Substitutions at a nanobody's interface with a DUF2849 protein

The starting design was a 126-residue nanobody modelled against the DUF2849 domain-containing protein of a Rhodospirillaceae bacterium, where it sat across a helix and the neighbouring loops. All structures and outcomes were computed from predicted complexes, not measured.

Target sequence: MKSPQVITANRLKDGDVVYLTPENKWSEKIDDAIVARSDEDIAAFMTIAKQAIKDLEIIDPYEFDVEHSGKELKPISMREIIRAAGPTIRRDLGKQARNE

Starting nanobody: QVQLQESGGGLVAAGGSLRLSCAASGNTSGIFQMGWYRQAPGKERELVASILSSGSTYYADSVKGRFTISRDNAKNTVYLAMASLKPEDTAVYYCAAVRLKDVTSGLFSEEGFSYWGQGTQVTVSS

The predicted pose of the binder on its target:
Amino acid sequence: MKSPQVITANRLKDGDVVYLTPENKWSEKIDDAIVARSDEDIAAFMTIAKQAIKDLEIIDPYEFDVEHSGKELKPISMREIIRAAGPTIRRDLGKQARNE
Amino acid sequence: QVQLQESGGGLVAAGGSLRLSCAASGNTSGIFQMGWYRQAPGKERELVASILSSGSTYYADSVKGRFTISRDNAKNTVYLAMASLKPEDTAVYYCAAVRLKDVTSGLFSEEGFSYWGQGTQVTVSS
């Protein structure tokens, strides 16, 4: 059975890690992500991502595996765990304030 | 090339329940998303609920917890179970569908559906 997946990208304006949501928007919170449960879901969601590239909203969209931990979405791979928790997680400052 | 036929509408008292059905016929292979929209007099058509062939569902906030969408992929039929009906739910309910090959960036929006039924009236009296 295919593992649930979400679609991630980087926001063009600030480089932040973002996730596709069911409102056709891109959120920094992985828990807002739309979940794909089939290859057909991924193909359909990628049409949204391709338009977002054309609209200069994001770059480098791709899917990756997640699992449910209660109501939360947890990436399976360490790379994606780090991306979800990465430089944008500051207790008191945003990531753009530090490096850009 | 895909025909959608709604059924199950009617008059019901506030607090009551109805179950709408929509059967797809014609060239139904590859139907990906099916959904229900509604239009009250003088208002724009709005999403009620939609469901993907994978079973994933999406609901308008106004109906969450009261309505349940489901589908039978083998029969190419989508259902809307409506409970705790309110006078504000009075509208013509339309079934809509799109095949995977016709999906655009408008997925989950009205513009993303290729096929529409003729509608079934739901009237909730108080």
């Amino acid at each position: 059975m295919k593992s649930p997946q979400v679609i991630t990208a980087n926001r063009l304006k600030d480089g932040d890690v973002v996730y596709l949501t069911p409102e056709n928007k891109w959120s920094e919170k992985i828990d807002d992500a739309i979940v794909a449960r089939s290859d057909e879901d991924i193909a359909a969601f990628m049409t949204i991502a391709k338009q977002a590239i054309k609209d200069l909203e994001i770059i480098d969209p791709y899917e990756f595996d997640v699992e449910h931990s209660g109501k939360e979405l947890k990436p399976i791979s360490m790379r994606e765990i780090i991306r979800a928790a990465g430089p944008t997680i500051r207790r008191d400052l945003g990531k753009q304030a530090r490096n850009e | 090339q895909v025909q959608l036929q709604e059924s199950g509408g009617g008059l019901v008292a506030a607090g009551g329940s109805l179950r709408l059905s929509c059967a797809a016929s014609g060239n139904t292979s590859g139907i990906f998303q099916m959904g229900w929209y509604r239009q009250a007099p003088g208002k724009e058509r709005e999403l009620v609920a939609s469901i993907l062939s994978s079973g994933s569902t999406y609901y308008a906030d106004s109906v969450k917890g009261r309505f349940t969408i489901s589908r039978d992929n083998a029969k190419n039929t989508v259902y809307l179970a409506m409970a705790s009906l309110k006078p504000e739910d009075t509208a013509v309910y339309y079934c809509a569908a799109v095949r995977l090959k016709d999906v655009t960036s408008g997925l989950f929006s009205e513009e993303g559906f290729s096929y529409w039924g003729q509608g079934t009236q739901v009237t909730v009296s108080s």

Numbering is sequential along each chain, not an antibody scheme. The binder's Phe32 in CDR1 lay against Glu40, Asp41 and Ala44 of the target helix. CDR2 hydrogen-bonded to those two acids and touched target Pro22, Ile34 and Phe45, while CDR3 followed the helix from Glu40 to Gln51. Below, substituted residues are always the binder's and the residues they touch are the target's. Each round was compared with the reference, meaning the best design up to that point.

Round 1. Arginine went in place of Ser53, which hydrogen-bonded to target Glu40, and isoleucine in place of Leu100, which rested against the same glutamate. The pair made predicted binding stronger and became the reference. Arg53 formed a salt bridge with Glu40, and Ile100 kept the leucine's contact. Pairing opposite charges was a plausible source of the gain, though neither substitution was tested alone.

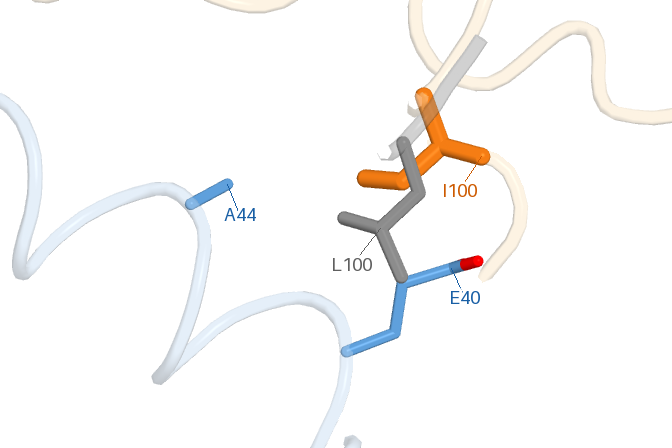
Isoleucine in place of Leu100 near target Glu40 and Ala44, with the old side chain gray, the new one orange and target residues blue. Here and below, any dashes link polar atoms that lie close in one sampled model; the discussion ignores those that don't recur across predictions.

Round 2. Leucine went in place of Ile100, beside target Glu40, and tyrosine in place of Phe108, whose CDR3 ring lay against Pro22, Ile34, Phe45 and Ile48. So here was the deal with this variant: it was predicted to bind far worse, and was dropped. Leu100 still met Glu40, but Tyr108 kept only Pro22 and Ile34. Binder Thr104 lost its backbone hydrogen bond to target Thr47, and binder Leu107 left Ala44. The added hydroxyl probably fitted poorly in this hydrophobic patch.

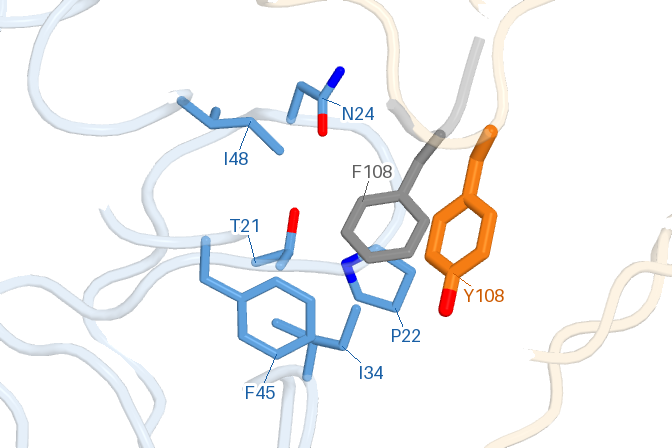
Tyrosine in place of Phe108, with target Pro22, Ile34, Phe45 and Ile48.

Round 3. Proline went in place of Ile100, on target Glu40, and histidine in place of Phe108, on the hydrophobic patch. Modelling suggested much poorer binding, so the reference stood. The binder shifted, leaving Pro100 just grazing Glu40 and His108 just grazing Asn24. Binder Thr104 lost its bond to Thr47, and binder Ser105 lost its contacts with Asn24 and Gln51. Proline restricts the backbone and histidine is smaller and more polar than phenylalanine, so either could have unsettled CDR3.

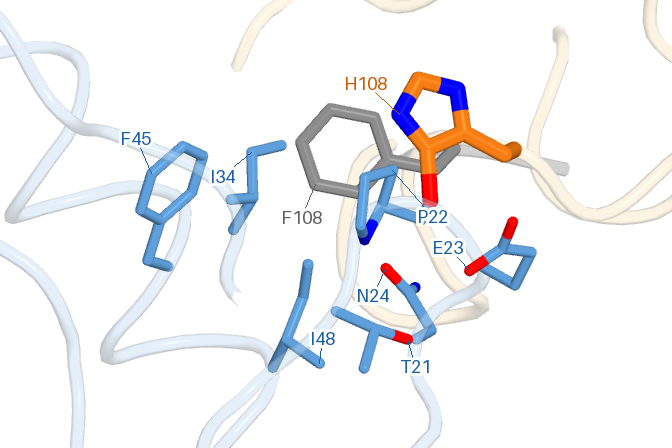
Histidine in place of Phe108, with target Pro22, Asn24, Ile34 and Phe45.

Round 4. Threonine went in place of Ser56, which hydrogen-bonded to the target's Val35 backbone and leaned on Arg37, and asparagine in place of Gly106, which hardly reached Asn24. Relative to the reference, the modelled interaction was stronger, and both were carried forward. Thr56 kept the Val35 bond, hydrogen-bonded to Arg37 and touched Ile34, while binder Tyr58 gained contact with Glu23. Asn106 remained marginal. Threonine's extra methyl group plausibly added packing without sacrificing the hydroxyl.

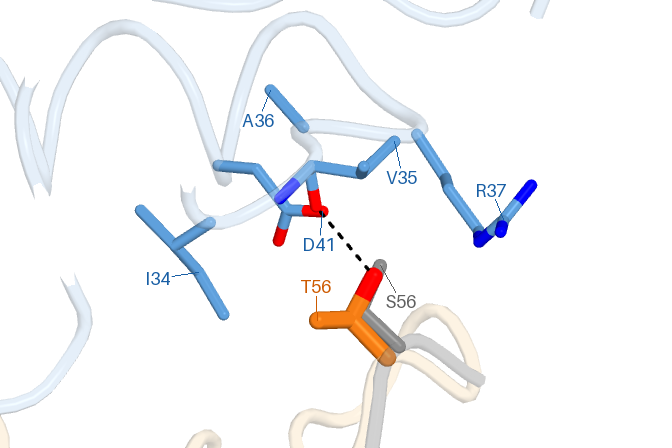
Threonine in place of Ser56, with target Ile34, Val35 and Arg37.

Round 5. Serine went in place of both Arg53, the salt-bridge partner of target Glu40, and Thr56, which met Ile34, Val35 and Arg37. In the model, this appeared to leave the binder far worse at binding, and neither serine was kept. Ser53 still hydrogen-bonded to Glu40, and Ser56 to Val35 and Arg37. Hydrogen bonds alone therefore seemed insufficient, pointing to the salt bridge, the Ile34 contact or both.

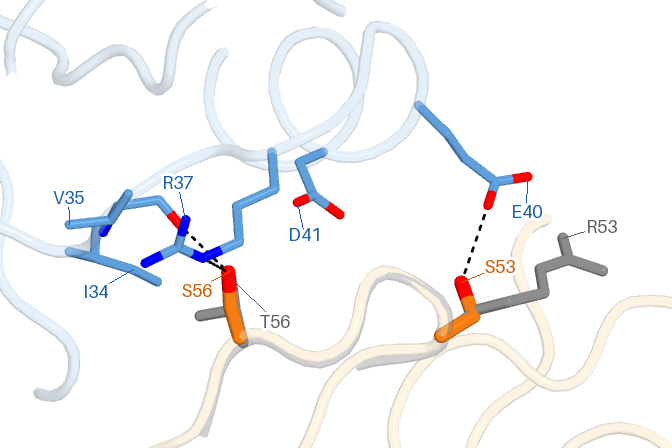
Serine in place of Arg53 and Thr56, with target Ile34, Val35, Arg37 and Glu40.

Round 6. Asparagine went in place of Tyr58, which lay against target Pro22 and Glu23 and hydrogen-bonded to the latter, and tyrosine in place of Phe113, which had no consistent target contact. When introduced together, they improved predicted binding, giving a new reference. Asn58 touched only Pro22, and Tyr113 still had no regular partner. The contacts did not explain this gain.

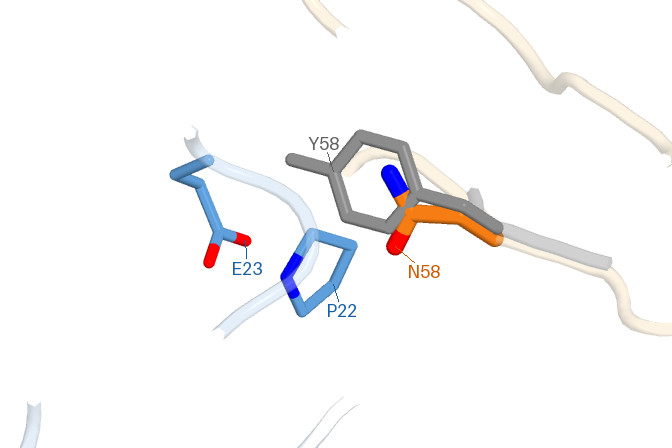
Asparagine in place of Tyr58, with target Pro22 and Glu23.

Round 7. Methionine went in place of Leu52, which touched target Phe45, and leucine in place of Phe108, which now met Asn24 as well as the hydrophobic patch. These substitutions made computed binding much weaker and were discarded. Met52 retained Phe45, whereas Leu108 lost it. Binder Leu107 left Ile48, and binder Thr56 traded its Ile34 and Arg37 contacts for a hydrogen bond to Asp41. Hydrophobicity alone may not have replaced the reach and flat face of the ring.

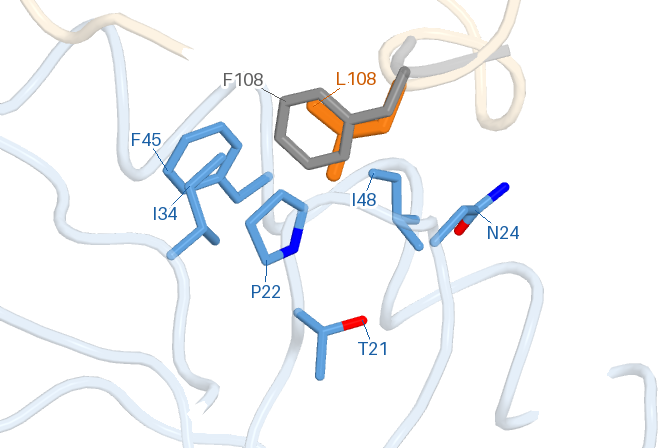
Leucine in place of Phe108, with target Pro22, Ile34, Phe45 and Ile48.

Round 8. Aspartate went in place of Asn106, which brushed target Asn24, and serine in place of Phe108, on the hydrophobic patch. The deal with this variant was far worse predicted binding, so the reference stayed. No reliable pose emerged from which to read contacts. Removing the ring would be expected to leave the patch unfilled, while the new charge's role remained unknown.

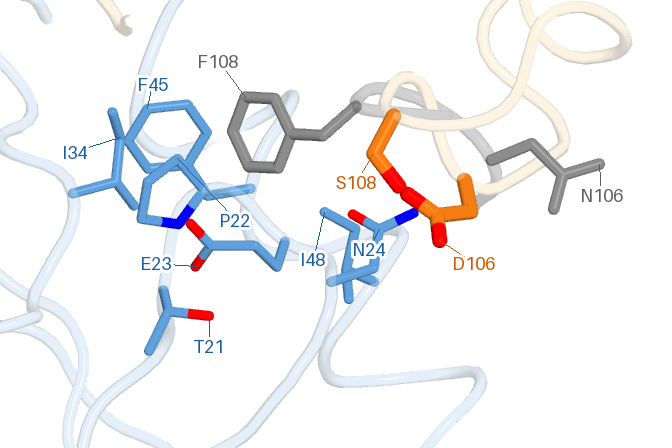
Serine in place of Phe108 and aspartate in place of Asn106, overlaid on the earlier pose near target Asn24, Ile34 and Phe45.

Round 9. Lysine went in place of Ser54, which touched target Arg37 and hydrogen-bonded to Asp41, and aspartate in place of Ser109, which hydrogen-bonded to Asn24. The calculation suggested far poorer binding, and the pair was set aside. The binder could not be placed with confidence. A long, positive lysine might have crowded or repelled Arg37 despite the nearby Asp41, or aspartate might have disturbed the Asn24 bond.

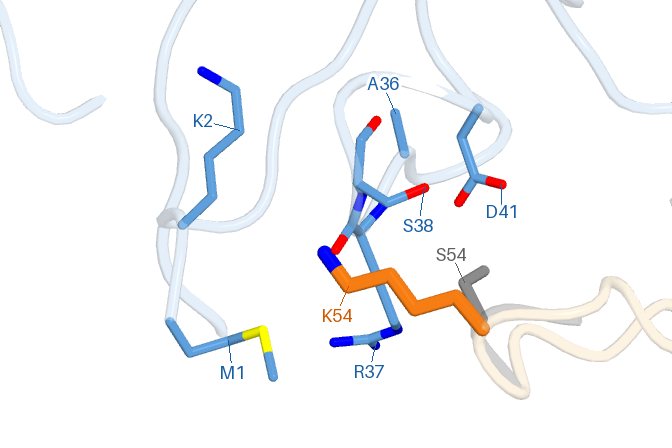
Lysine in place of Ser54, overlaid on the earlier pose near target Arg37, Ser38 and Asp41.

Round 10. Lysine went in place of Leu52, on target Phe45, and tryptophan in place of Asn58, on Pro22. Relative to the reference, which was retained, the predicted interaction was much weaker, and the binding geometry was uncertain. Burying a charge where leucine had sat could have been costly, as could accommodating tryptophan's bulk, although tyrosine had fitted at 58 earlier.

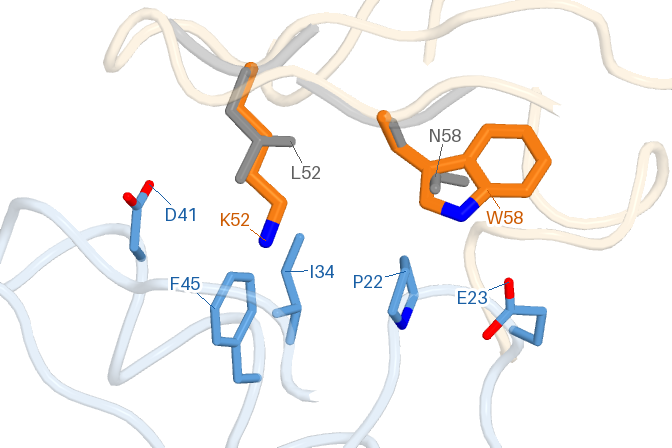
Lysine in place of Leu52 and tryptophan in place of Asn58, overlaid on the earlier pose near target Pro22, Ile34 and Phe45.

Round 11. Leucine in place of Ile100, on target Glu40, and tyrosine in place of Phe108, on Asn24 and the hydrophobic patch, came up again on the updated reference. In the model, they left the binder worse at binding and were not kept. Leu100 held Glu40, and Tyr108 touched Pro22, Ile34 and Phase45 but missed Asn24 and Ile48. Keeping the contact between aromatic rings may explain why the setback was milder than in round 2.

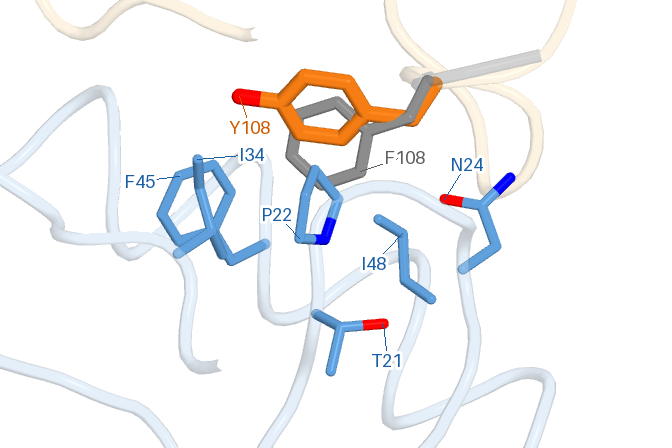
Tyrosine in place of Phe108, with target Asn24, Ile34, Phe45 and Ile48.

Round 12. Histidine went in place of Phe32, which covered target Glu40, Asp41 and Ala44, and threonine in place of Ser54, beside Arg37 and Asp41. Once introduced, they severely impaired predicted binding and were dropped. With no dependable pose, the cause was uncertain. Both positions bordered Asp41, so a smaller polar ring or an extra methyl group could have upset the fit there.

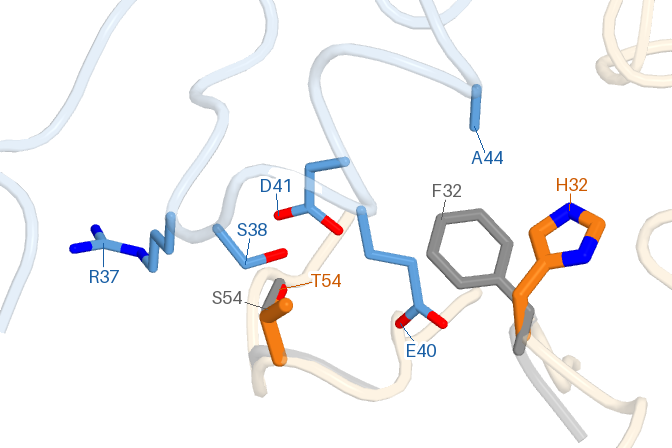
Histidine in place of Phe32 and threonine in place of Ser54, overlaid on the earlier pose near target Arg37, Glu40, Asp41 and Ala44.

Round 13. Tyrosine went in place of both Leu107, which lay on target Ala44, Phe45 and Ile48, and Phe108, its neighbour on the patch. This made modelled binding far weaker, leaving the reference unchanged. The binder adopted another pose, where Tyr107 had no lasting contact and Tyr108 only skimmed Gln51. Two larger, hydroxyl-bearing side chains probably could not share the original site.

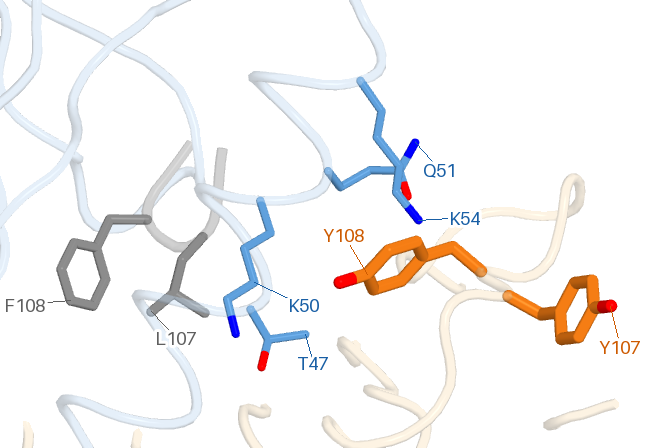
Tyrosine in place of Leu107 and Phe108, with the old binder overlaid on the new pose near target Thr47, Lys50, Gln51 and Lys54.

Round 14. Isoleucine went in place of Thr56, which touched target Ile34 and bonded to Val35 and Arg37, and methionine in place of Phe108, on the patch. Here the deal was much worse expected binding, and neither was kept. Ile56 lay against Ile34, Ala36 and Arg37 without hydrogen bonds, and Met108 retained only Pro22 and Ile34. Binder Leu107 gained a backbone bond to Asn24, but binder Ser54 left Arg37. Losing the hydroxyl, the ring or both was the likely cost.

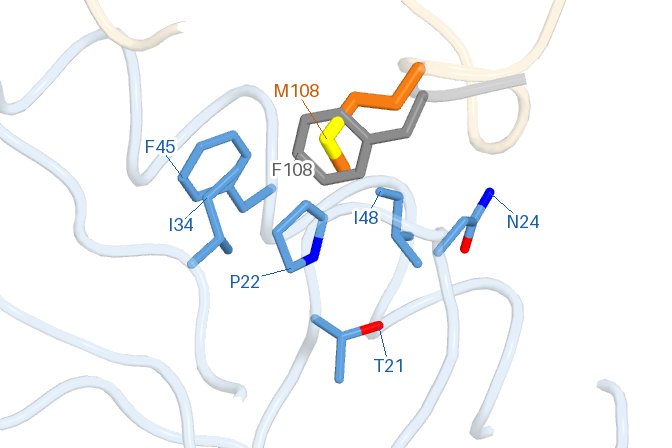
Methionine in place of Phe108, with target Pro22, Ile34, Phe45 and Ile48.

Round 15. Isoleucine went in place of Leu52, on target Phe45, and asparagine in place of Ser105, on Gln51. Modelling pointed to much poorer binding, so the reference held. Both new residues kept those partners, but binder Ser54 and Thr56 lost their contacts with target Arg37. Isoleucine branches closer to the backbone than leucine and may have nudged CDR2, though Asn105 could also have contributed.

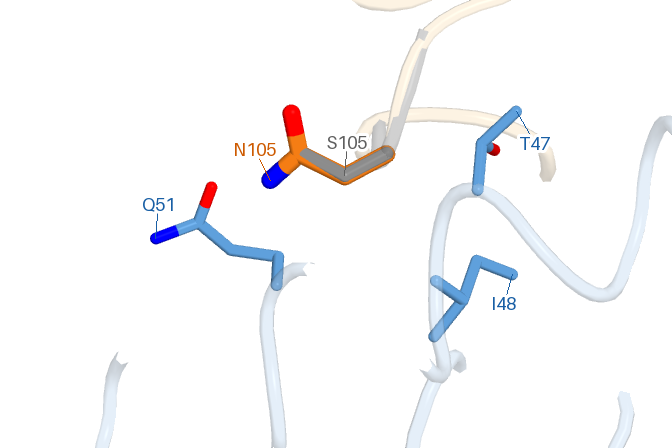
Asparagine in place of Ser105, with target Thr47, Ile48 and Gln51.

Round 16. Threonine went in place of Ser54, beside target Arg37 and Asp41, and isoleucine in place of Phe108, on the patch. In this binder, they greatly impaired computed binding and were discarded. No trustworthy pose resulted. Both side chains branch near the backbone, which may have suited neither the serine's site nor the space occupied by a flat ring.

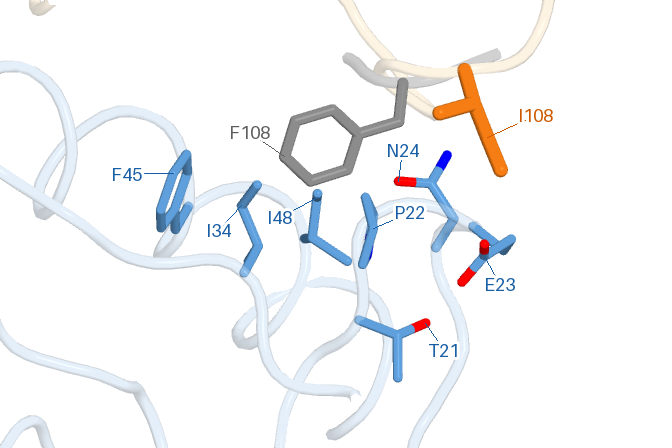
Isoleucine in place of Phe108, overlaid on the earlier pose near target Pro22, Ile34, Phe45 and Ile48.

The best design overall was the one from round 6, carrying Arg53, Thr56, Asn58, Ile100, Asn106 and Tyr113. Its interface was confidently modelled, and it was predicted to bind far better than the starting nanobody.

Final nanobody: QVQLQESGGGLVAAGGSLRLSCAASGNTSGIFQMGWYRQAPGKERELVASILRSGTTNYADSVKGRFTISRDNAKNTVYLAMASLKPEDTAVYYCAAVRIKDVTSNLFSEEGYSYWGQGTQVTVSS

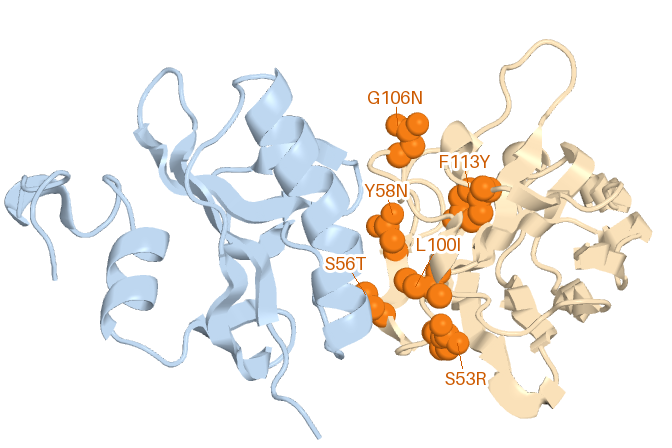
The final complex, with the target pale blue, the binder pale orange and side chains that differ from the start as orange spheres.

For this target, the predictions favored a hydrophobic centre with polar contacts around it. Binder Phe108 spanned target Pro22, Ile34, Phe45 and Ile48, while binder Leu52, Leu107 and Phe32 covered the helix. Every variant replacing one of those binder residues fared worse, although each also carried a second substitution.

Around that centre, the models favored a positive arginine at binder position 53 for target Glu40, a small serine at 54 for Asp41, and threonine at 56 to combine hydrogen bonding with packing against Ile34. Binder Ile100, Val103, Thr104, Ser105 and Ser109 supplied further CDR3 contacts, while the individual value of Asn58, Asn106 and Tyr113 remained unresolved. The predictions argued against polar or charged groups in the hydrophobic centre, extra bulk at 54, and even conservative-looking replacements for Leu52 or Phe108.